Mutating a minibinder against a DUF86 domain-containing protein

The surface covered by this binder is formed by helices near the two ends of the target, a DUF86 domain-containing protein from Actinomycetota. Leucines, alanines and other nonpolar residues lie there among arginines, a lysine and several acidic side chains.

Target sequence: MVDVSRIDELLTMLARYVRILRKLAELPLDEYQKDPRNFGSAERFLQLAIETTLSIGHHIIATSGFDQPTSYADVFRVMGKERVLKMDFAATLEPMARMRNRLVHHYEDIEPARVYEVLRTHLDDFDRFARAIAEYIEAVQS

The starting binder, with 63 residues and three helices: SLSVQELFDALKEAFAGDALIVFVLERKQKRYEEDGGDDDDDSEIAIEYKQSLFDIVNLLKNA

Co-folded model of the target and the binder:
């Protein structure tokens, strides 16, 4: 059984991380790049936002008895397969798992401009994800 | 003191520019209403709910 209280805690944390990221995205690129505190924060909070999204997915997969994912990208595939997310939207989220891996494992040389582009063009994906999760929960809790 | 509805409306206004935060607040209000909550400031459920809204605000202000 899905723990709705746990999901809502995770959605609240996601909202916090996305709010920080949107503030960083408001900086002009040159100001963003000038201070390591800007792009260092963006990298960390983007990692946390993605990990929160994955945690929500893992919880639903585990508590609903869906097939266990074989990787972080597979989490979104399973959610699409099981119609927790629309399949085309789930497919657009798979790069998010790869970005998380780069932020964690491939370390010191992520170009600040690459993360900045994500902040400018993909933060709405977190909003769409949150709404899709809430719609799913409402459907299964009714 | 503020009623439940007055506090909720004030928070939606305070965070109006952040659709995800407004969404989280709206989910919390919906669950309060589904659990039998109303605008009665003195009920135990209303007091607990208002506290949970302040906790969320404190978490978000540190963002």
């Amino acid at each position: 059984m899905v723990d709705v209280s746990r999901i809502d805690e995770l959605l609240t944390m996601l909202a916090r991380y996305v709010r920080i990221l949107r503030k960083l995205a408001e900086l002009p690129l040159d100001e963003y790049q000038k201070d390591p505190r800007n792009f260092g924060s963006a990298e960390r909070f983007l990692q946390l936002a993605i990990e929160t999204t994955l945690s929500i997915g893992h919880h639903i997969i585990a508590t609903s008895g869906f097939d266990q994912p074989t990787s972080y990208a597979d989490v979104f595939r399973v959610m699409g397969k099981e119609r927790v997310l629309k399949m085309d939207f789930a497919a657009t989220l798979e790069p998010m798992a790869r970005m998380r891996n780069r932020l964690v494992h491939h370390y010191e040389d992520i170009e600040p401009a690459r993360v900045y582009e994500v902040l400018r063009t993909h933060l709405d994906d977190f909003d769409r994800f949150a709404r899709a999760i809430a719609e799913y929960i409402e459907a299964v809790q009714s | 003191s503020l009623s439940v509805q007055e506090l909720f409306d004030a928070l939606k206004e305070a965070f109006a520019g952040d659709a995800l935060i407004v969404f989280v607040l709206e989910r919390k209000q919906k669950r309060y209403e589904e659990d039998g909550g109303d605008d009665d400031d003195d009920s135990e459920i209303a007091i607990e709910y208002k506290q949970s809204l302040f906790d969320i605000v404190n978490l978000l202000k540190n963002a």

All structures and outcomes described here were predicted by computation, and none was tested experimentally. Each design was a single mutation of the best design so far, called the parent, and was compared with it.

The first design changed binder Asp35 to Glu in the second helix, where the aspartate had no lasting contact with the target. Predicted binding was essentially unchanged. The glutamate made no lasting contact either, so a longer side chain of the same charge probably mattered little. The starting design remained the parent.

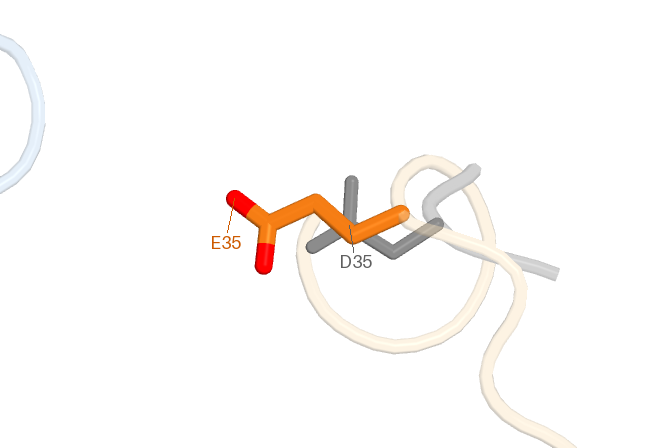
Asp35 to Glu, with the old side chain in gray and the new in orange; target residues, blue in close-ups, are too distant to appear here. The close-ups each come from a single predicted structure, whose polar contacts are dashed; the text goes by what most predictions agree on, which may be fewer bonds.

At the binder's C-terminus, Ala63, which rested against target Ile20, was mutated to Asp. This made no appreciable difference to predicted binding and was not kept. The aspartate still touched Ile20 and formed no salt bridge, so its charge apparently added nothing.

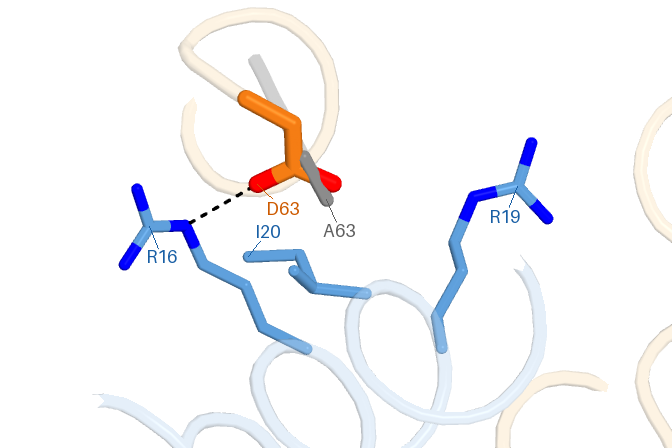
Ala63 to Asp, with target Arg16, Arg19 and Ile20.

Binder Phe15, in the first helix, lay against target Arg19. Mutating Phe15 to Lys gave a far poorer predicted binder, which could not be placed reliably on the target. An aromatic ring can interact favorably with arginine, whereas lysine brings a like charge, and that exchange may explain the loss.

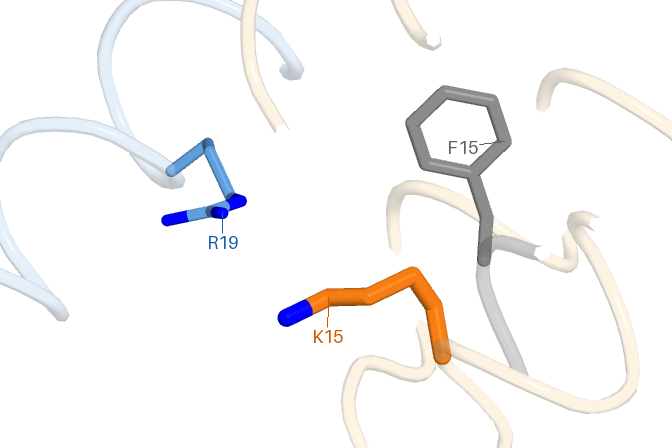
Phe15 to Lys, with target Arg19.

In the same helix, binder Leu11 to Ala shortened a side chain with no persistent target contact. Predicted binding improved, and this design became the parent. The alanine also stayed off the target. Elsewhere, binder Arg31 gained a contact with target Ser5, binder Leu20 lost one with target Leu14, and binder Leu59 lost a backbone hydrogen bond to target Arg16. These shifts do not clearly explain the gain, although the binder's helices may have settled differently.

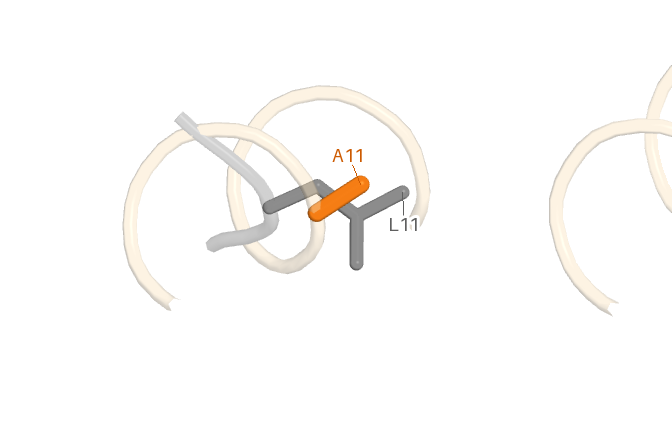
Leu11 to Ala in the binder, with no target residue near enough to draw.

Binder Phe15 to Val replaced the ring beside target Arg19 with a small, branched group. Predicted binding was greatly reduced. Valine made no stable target contact, binder Ile56 came away from target Thr12, and binder Ala63 lost the backbone hydrogen bond it made to target Lys23 in the parent. Being nonpolar was apparently insufficient here without the ring's reach or flat face.

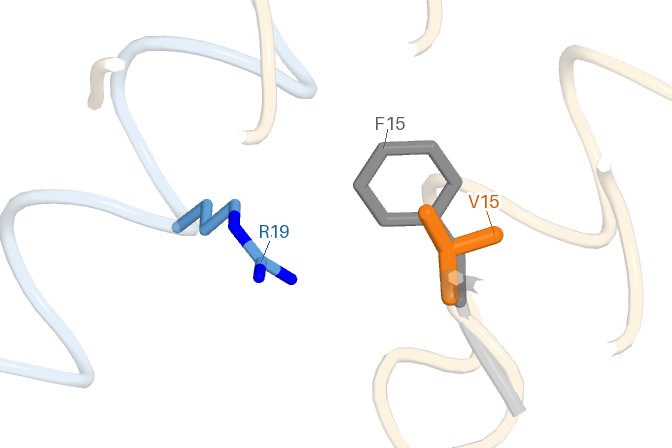
Phe15 to Val, with target Arg19.

Besides its hydrogen bond to target Lys23, the parent's Ala63 touched target Arg19 and Ile20. Mutating Ala63 to Ser left predicted binding about the same, and alanine stayed. Serine preserved the hydrogen bond and the Ile20 contact, though not the one with Arg19. Binder Leu20 regained target Leu14, while binder Arg31 left target Ser5. A second small residue seemed to serve about equally well.

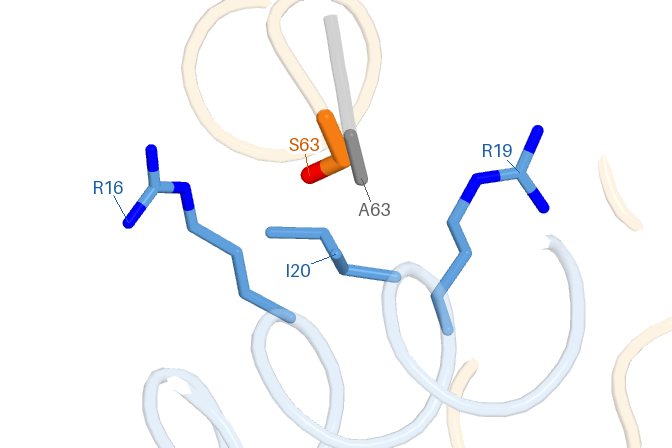
Ala63 to Ser, with target Arg16, Arg19 and Ile20.

In the third helix, binder Leu60 leaned on target Arg16 and made a backbone hydrogen bond to target Arg19. Leu60 to Phe produced a better predicted binder, which became the parent. Phenylalanine kept both interactions and also reached target Thr12 and Ala15. These short side chains leave room on the target helix, and the broader ring probably covered that space more fully.

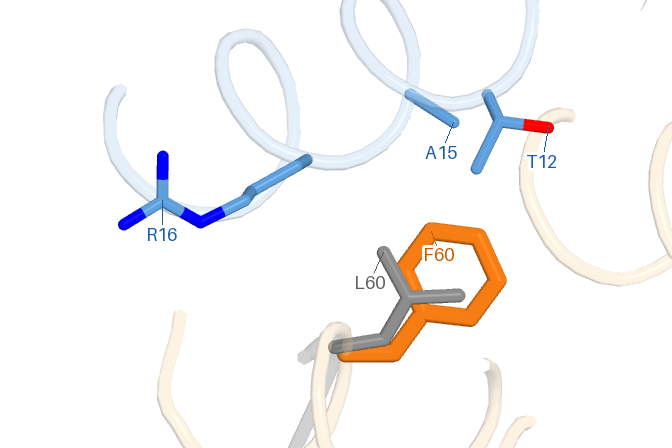
Leu60 to Phe, with target Thr12, Ala15 and Arg16.

Binder Ala19, at the start of the second helix, only grazed target Asp127 and Arg131. With Ala19 to Pro, predicted binding held level, and the parent was retained. Proline met target Arg22, binder Asp18 formed a salt bridge with that arginine, and binder Leu20 gained a backbone hydrogen bond to target Asp127. Proline is often tolerated in a helix's first turn, which may explain the lack of harm, but the added contacts brought no evident benefit.

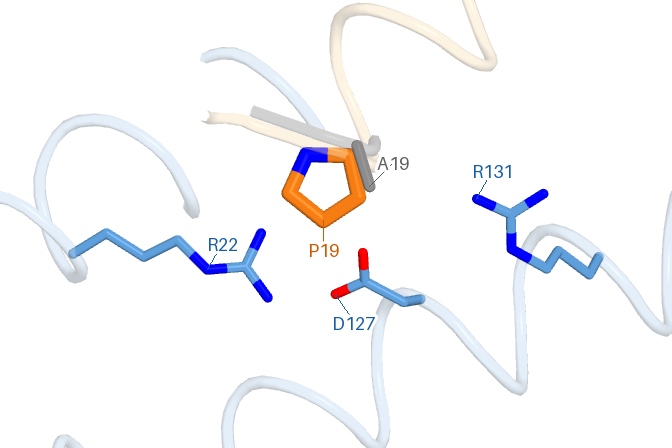
Ala19 to Pro, with target Arg22, Asp127 and Arg131.

One turn along, binder Phe23 to Leu removed a ring that sat against target Ala130, Arg131 and Ala134. Predicted binding was improved, and the mutation joined Ala11 and Phe60 in the parent. Leucine touched just the two target alanines. Contacts between binder Leu20 and target Asp127, and between binder Arg27 and target Ala134, also disappeared. Lost contacts alone do not explain a gain, but leucine may have fitted this alanine patch with less crowding.

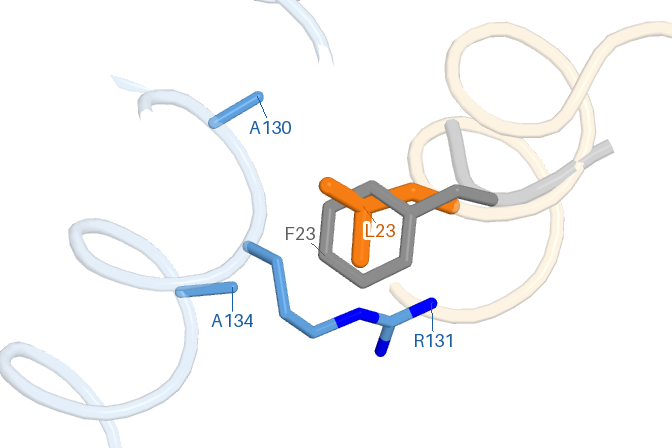
Phe23 to Leu, with target Ala130, Arg131 and Ala134.

Binder Ile21, another neighbor of target Arg19, was shortened to Val. The design was about equal to the parent in predicted binding and was set aside. Valine only brushed target Ala15 and Arg19, and binder Phe60 lost touch with target Thr12. The isoleucine's extra carbon therefore seemed to contribute little.

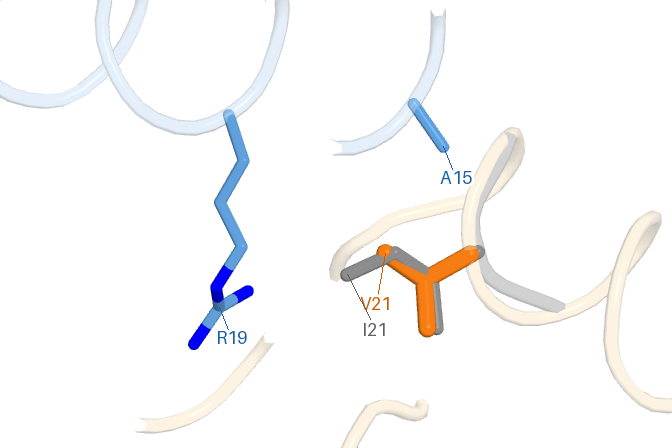
Ile21 to Val, with target Ala15 and Arg19.

Binder Phe15 to Glu put an acid in place of the ring against target Arg19. Predicted binding fell sharply. Despite its opposite charge, glutamate made only glancing contact with the arginine and no salt bridge. Among other shifts, binder Leu20 reached target Asp127, and binder Phe60 traded target Thr12 for Arg19. With lysine, valine and glutamate all costly, the likeliest reading is that this position depended on a large nonpolar ring.

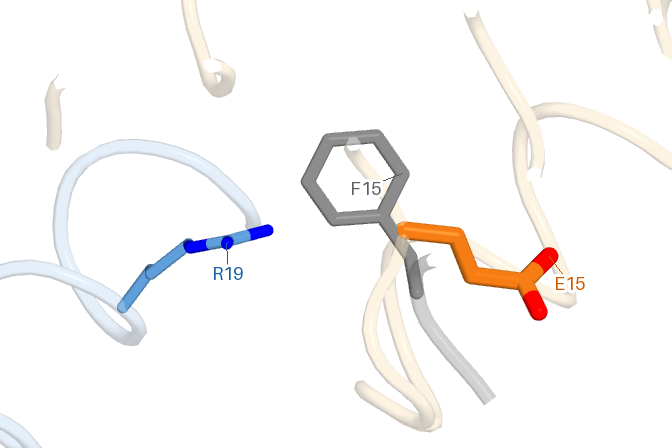
Phe15 to Glu, with target Arg19.

Binder Asp55, in the third helix, had no regular partner on the target and was mutated to Ser. Predicted binding was unchanged, and so was the parent. Serine found no partner either, suggesting that this charge was unimportant to the interface.

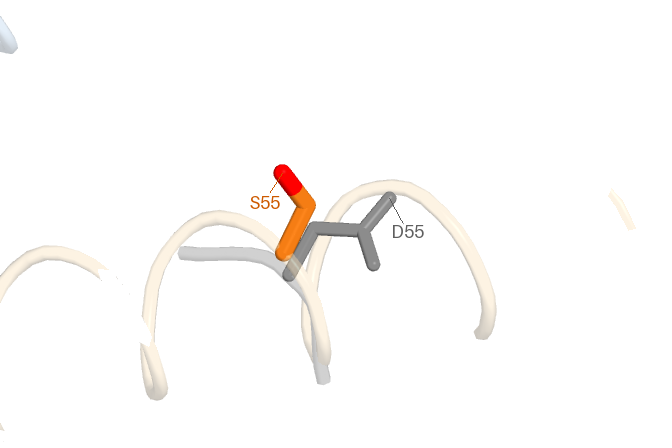
Asp55 to Ser, with no target residue near enough to draw.

Binder Leu59 to Trp enlarged a side chain that lay along target Arg16. The result was a poorer predicted binder, even though tryptophan touched target Thr12, Met13 and Arg16 and made a backbone hydrogen bond to the arginine. The contacts do not account for the decline; the bulky indole may have been awkward to accommodate.

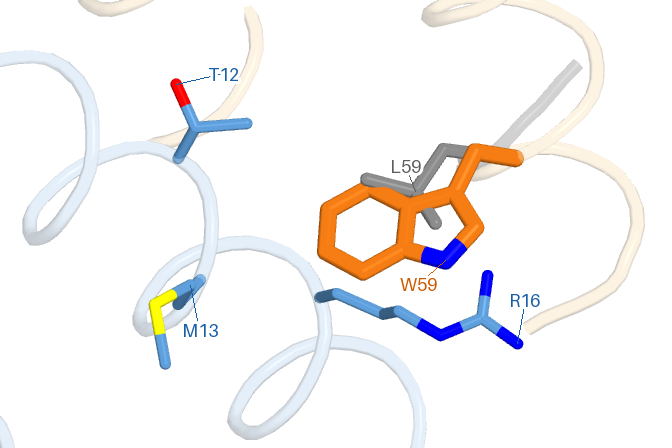
Leu59 to Trp, with target Thr12, Met13 and Arg16.

Binder Glu26, in the second helix, made no sustained target contact. Changing Glu26 to Trp reduced predicted binding severely. Tryptophan did not engage the target either, but the whole binder shifted. Its Val4 met target Ala134 and Glu135, and its Phe8 met target Asp127. Meanwhile, binder Phe15 and Asp18 lost target Arg19, and binder Leu59 lost target Arg16. Giving up these arginine interactions probably contributed to the decline, although the contacts do not reveal why the binder moved.

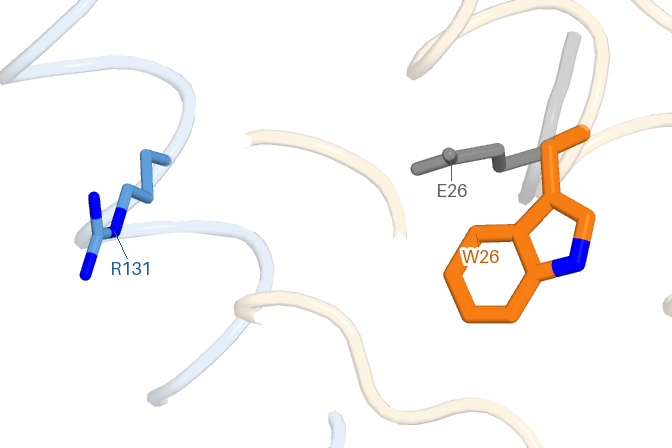
Glu26 to Trp, with target Arg131.

Binder Ala63, still touching target Arg19 and Ile20 and hydrogen bonded to target Lys23, was mutated to Glu. Predicted binding was reduced. Glutamate lay against Lys23 and formed a salt bridge with it, but the alanine's contacts and backbone hydrogen bond were gone. Binder Phe60 also moved from target Thr12 toward Arg19. An ion pair at the chain's end may have been poor compensation for the original fit.

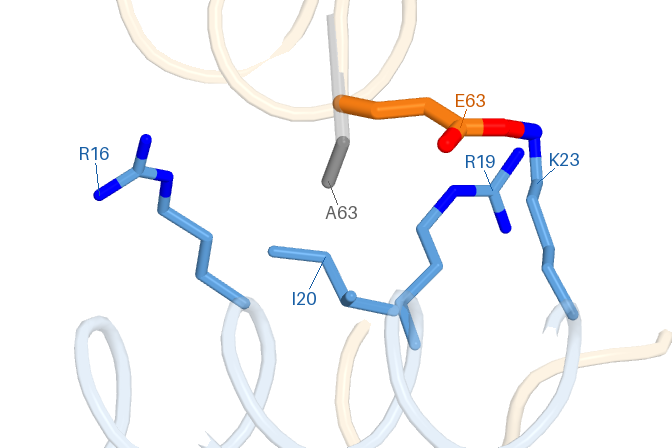
Ala63 to Glu, with target Arg16, Arg19, Ile20 and Lys23.

Binder Ala63 to Trp placed a much larger residue at the same spot beside target Arg19, Ile20 and Lys23. This design was a much poorer predicted binder. Tryptophan kept the backbone hydrogen bond and spread over target Arg16, Ile20 and Phe45, but left Arg19, while binder Phe60 again exchanged target Thr12 for Arg19. The bulk may have disturbed how the end of the third helix sat.

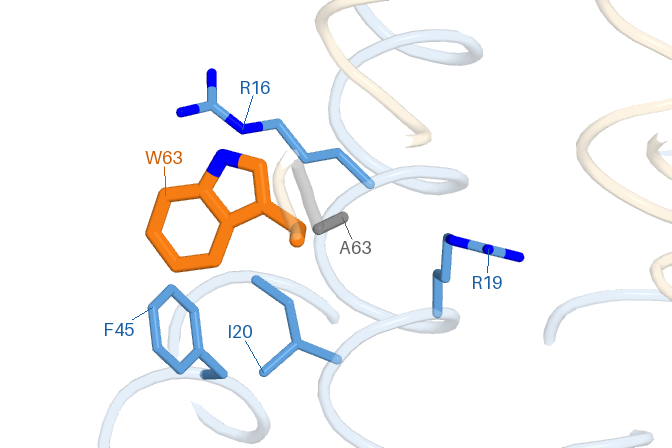
Ala63 to Trp, with target Arg16, Arg19, Ile20 and Phe45.

Binder Arg27 formed salt bridges with target Asp8 and Glu138, linking the two ends of the target chain. Mutating Arg27 to Glu caused a large drop in predicted binding. Glutamate touched target Ala134, and binder Arg31 reached target Val4, but both bridges were lost and the new acid sat close to Asp8. Attraction had probably turned into repulsion.

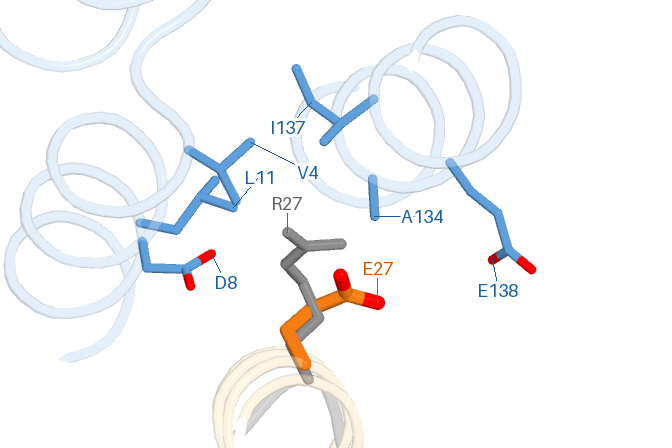
Arg27 to Glu, with target residues including Asp8, Ala134 and Glu138.

Binder Arg27 to Tyr put a neutral ring in place of that same link between target Asp8 and Glu138. Predicted binding was reduced, though less than with glutamate. Tyrosine nestled against target Ile7, Asp8, Leu11 and Ile137, and binder Lys28 took up a salt bridge with Asp8, while binder Leu23 lost target Ala134. The new interactions seemed to make up only partly for an arginine that paired with both acids.

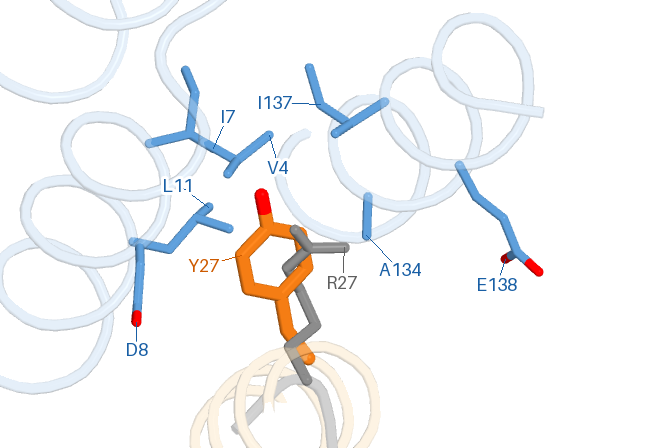
Arg27 to Tyr, with target residues including Ile7, Asp8, Leu11, Ile137 and Glu138.

Binder Ala63 to Asp was tried again, now in a parent whose alanine contacted target Arg19 and Lys23 as well as Ile20. This time it gave a poorer predicted binder. Aspartate formed salt bridges with target Arg16 and Arg19 and kept the hydrogen bond to Lys23, but it left Ile20, and binder Phe60 left target Thr12. The mutation had been neutral in the starting design, so its cost may have come from disturbing a terminus that had since become better seated.

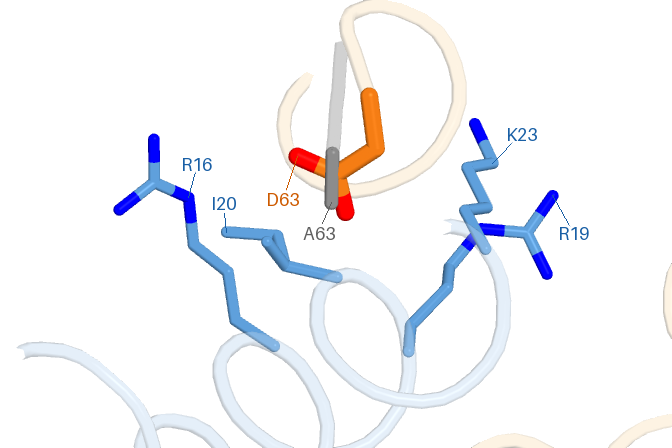
Ala63 to Asp, with target Arg16, Arg19, Ile20 and Lys23.

The best design overall carried Leu11 to Ala, Leu60 to Phe and Phe23 to Leu. It was a far better predicted binder than the starting design, and its interface was modelled with confidence.

Its sequence: SLSVQELFDAAKEAFAGDALIVLVLERKQKRYEEDGGDDDDDSEIAIEYKQSLFDIVNLFKNA

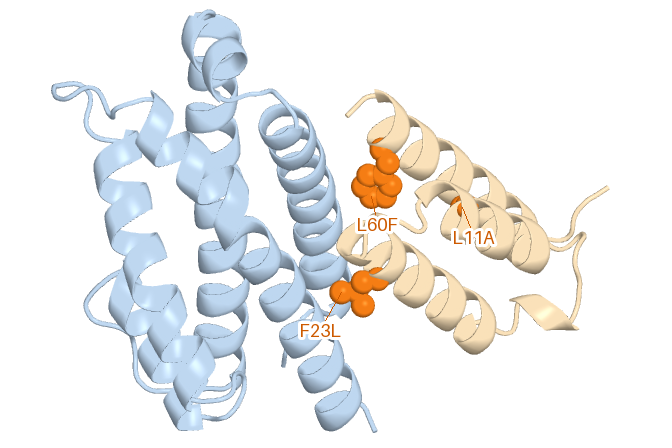
The final complex, with the target in pale blue, the binder in pale orange and the mutated side chains Ala11, Leu23 and Phe60 as orange spheres.

Against this target, the predictions favored a binder with phenylalanine at position 15 beside target Arg19, and arginine at position 27 between target Asp8 and Glu138. They preferred phenylalanine at binder position 60, over target Thr12, Ala15 and Arg16, but the smaller leucine at position 23, over target Ala130 and Ala134. Leucine suited binder position 59, a small residue suited 63, and alanine was preferred at 11, away from the interface. Binder Leu20 and Val24 supplied further nonpolar contact, and binder Asp18 and Lys30 paired with target Arg19 and Glu138 respectively, though none of these four was varied.

The predictions disfavored removing the ring at binder position 15, removing the positive charge at 27, placing tryptophan at 26, 59 or 63, and putting an acid at 63 in the improved binder. They appeared to favor side chains sized to each patch of the target, since extra contacts and new salt bridges often came with unchanged or reduced predicted binding.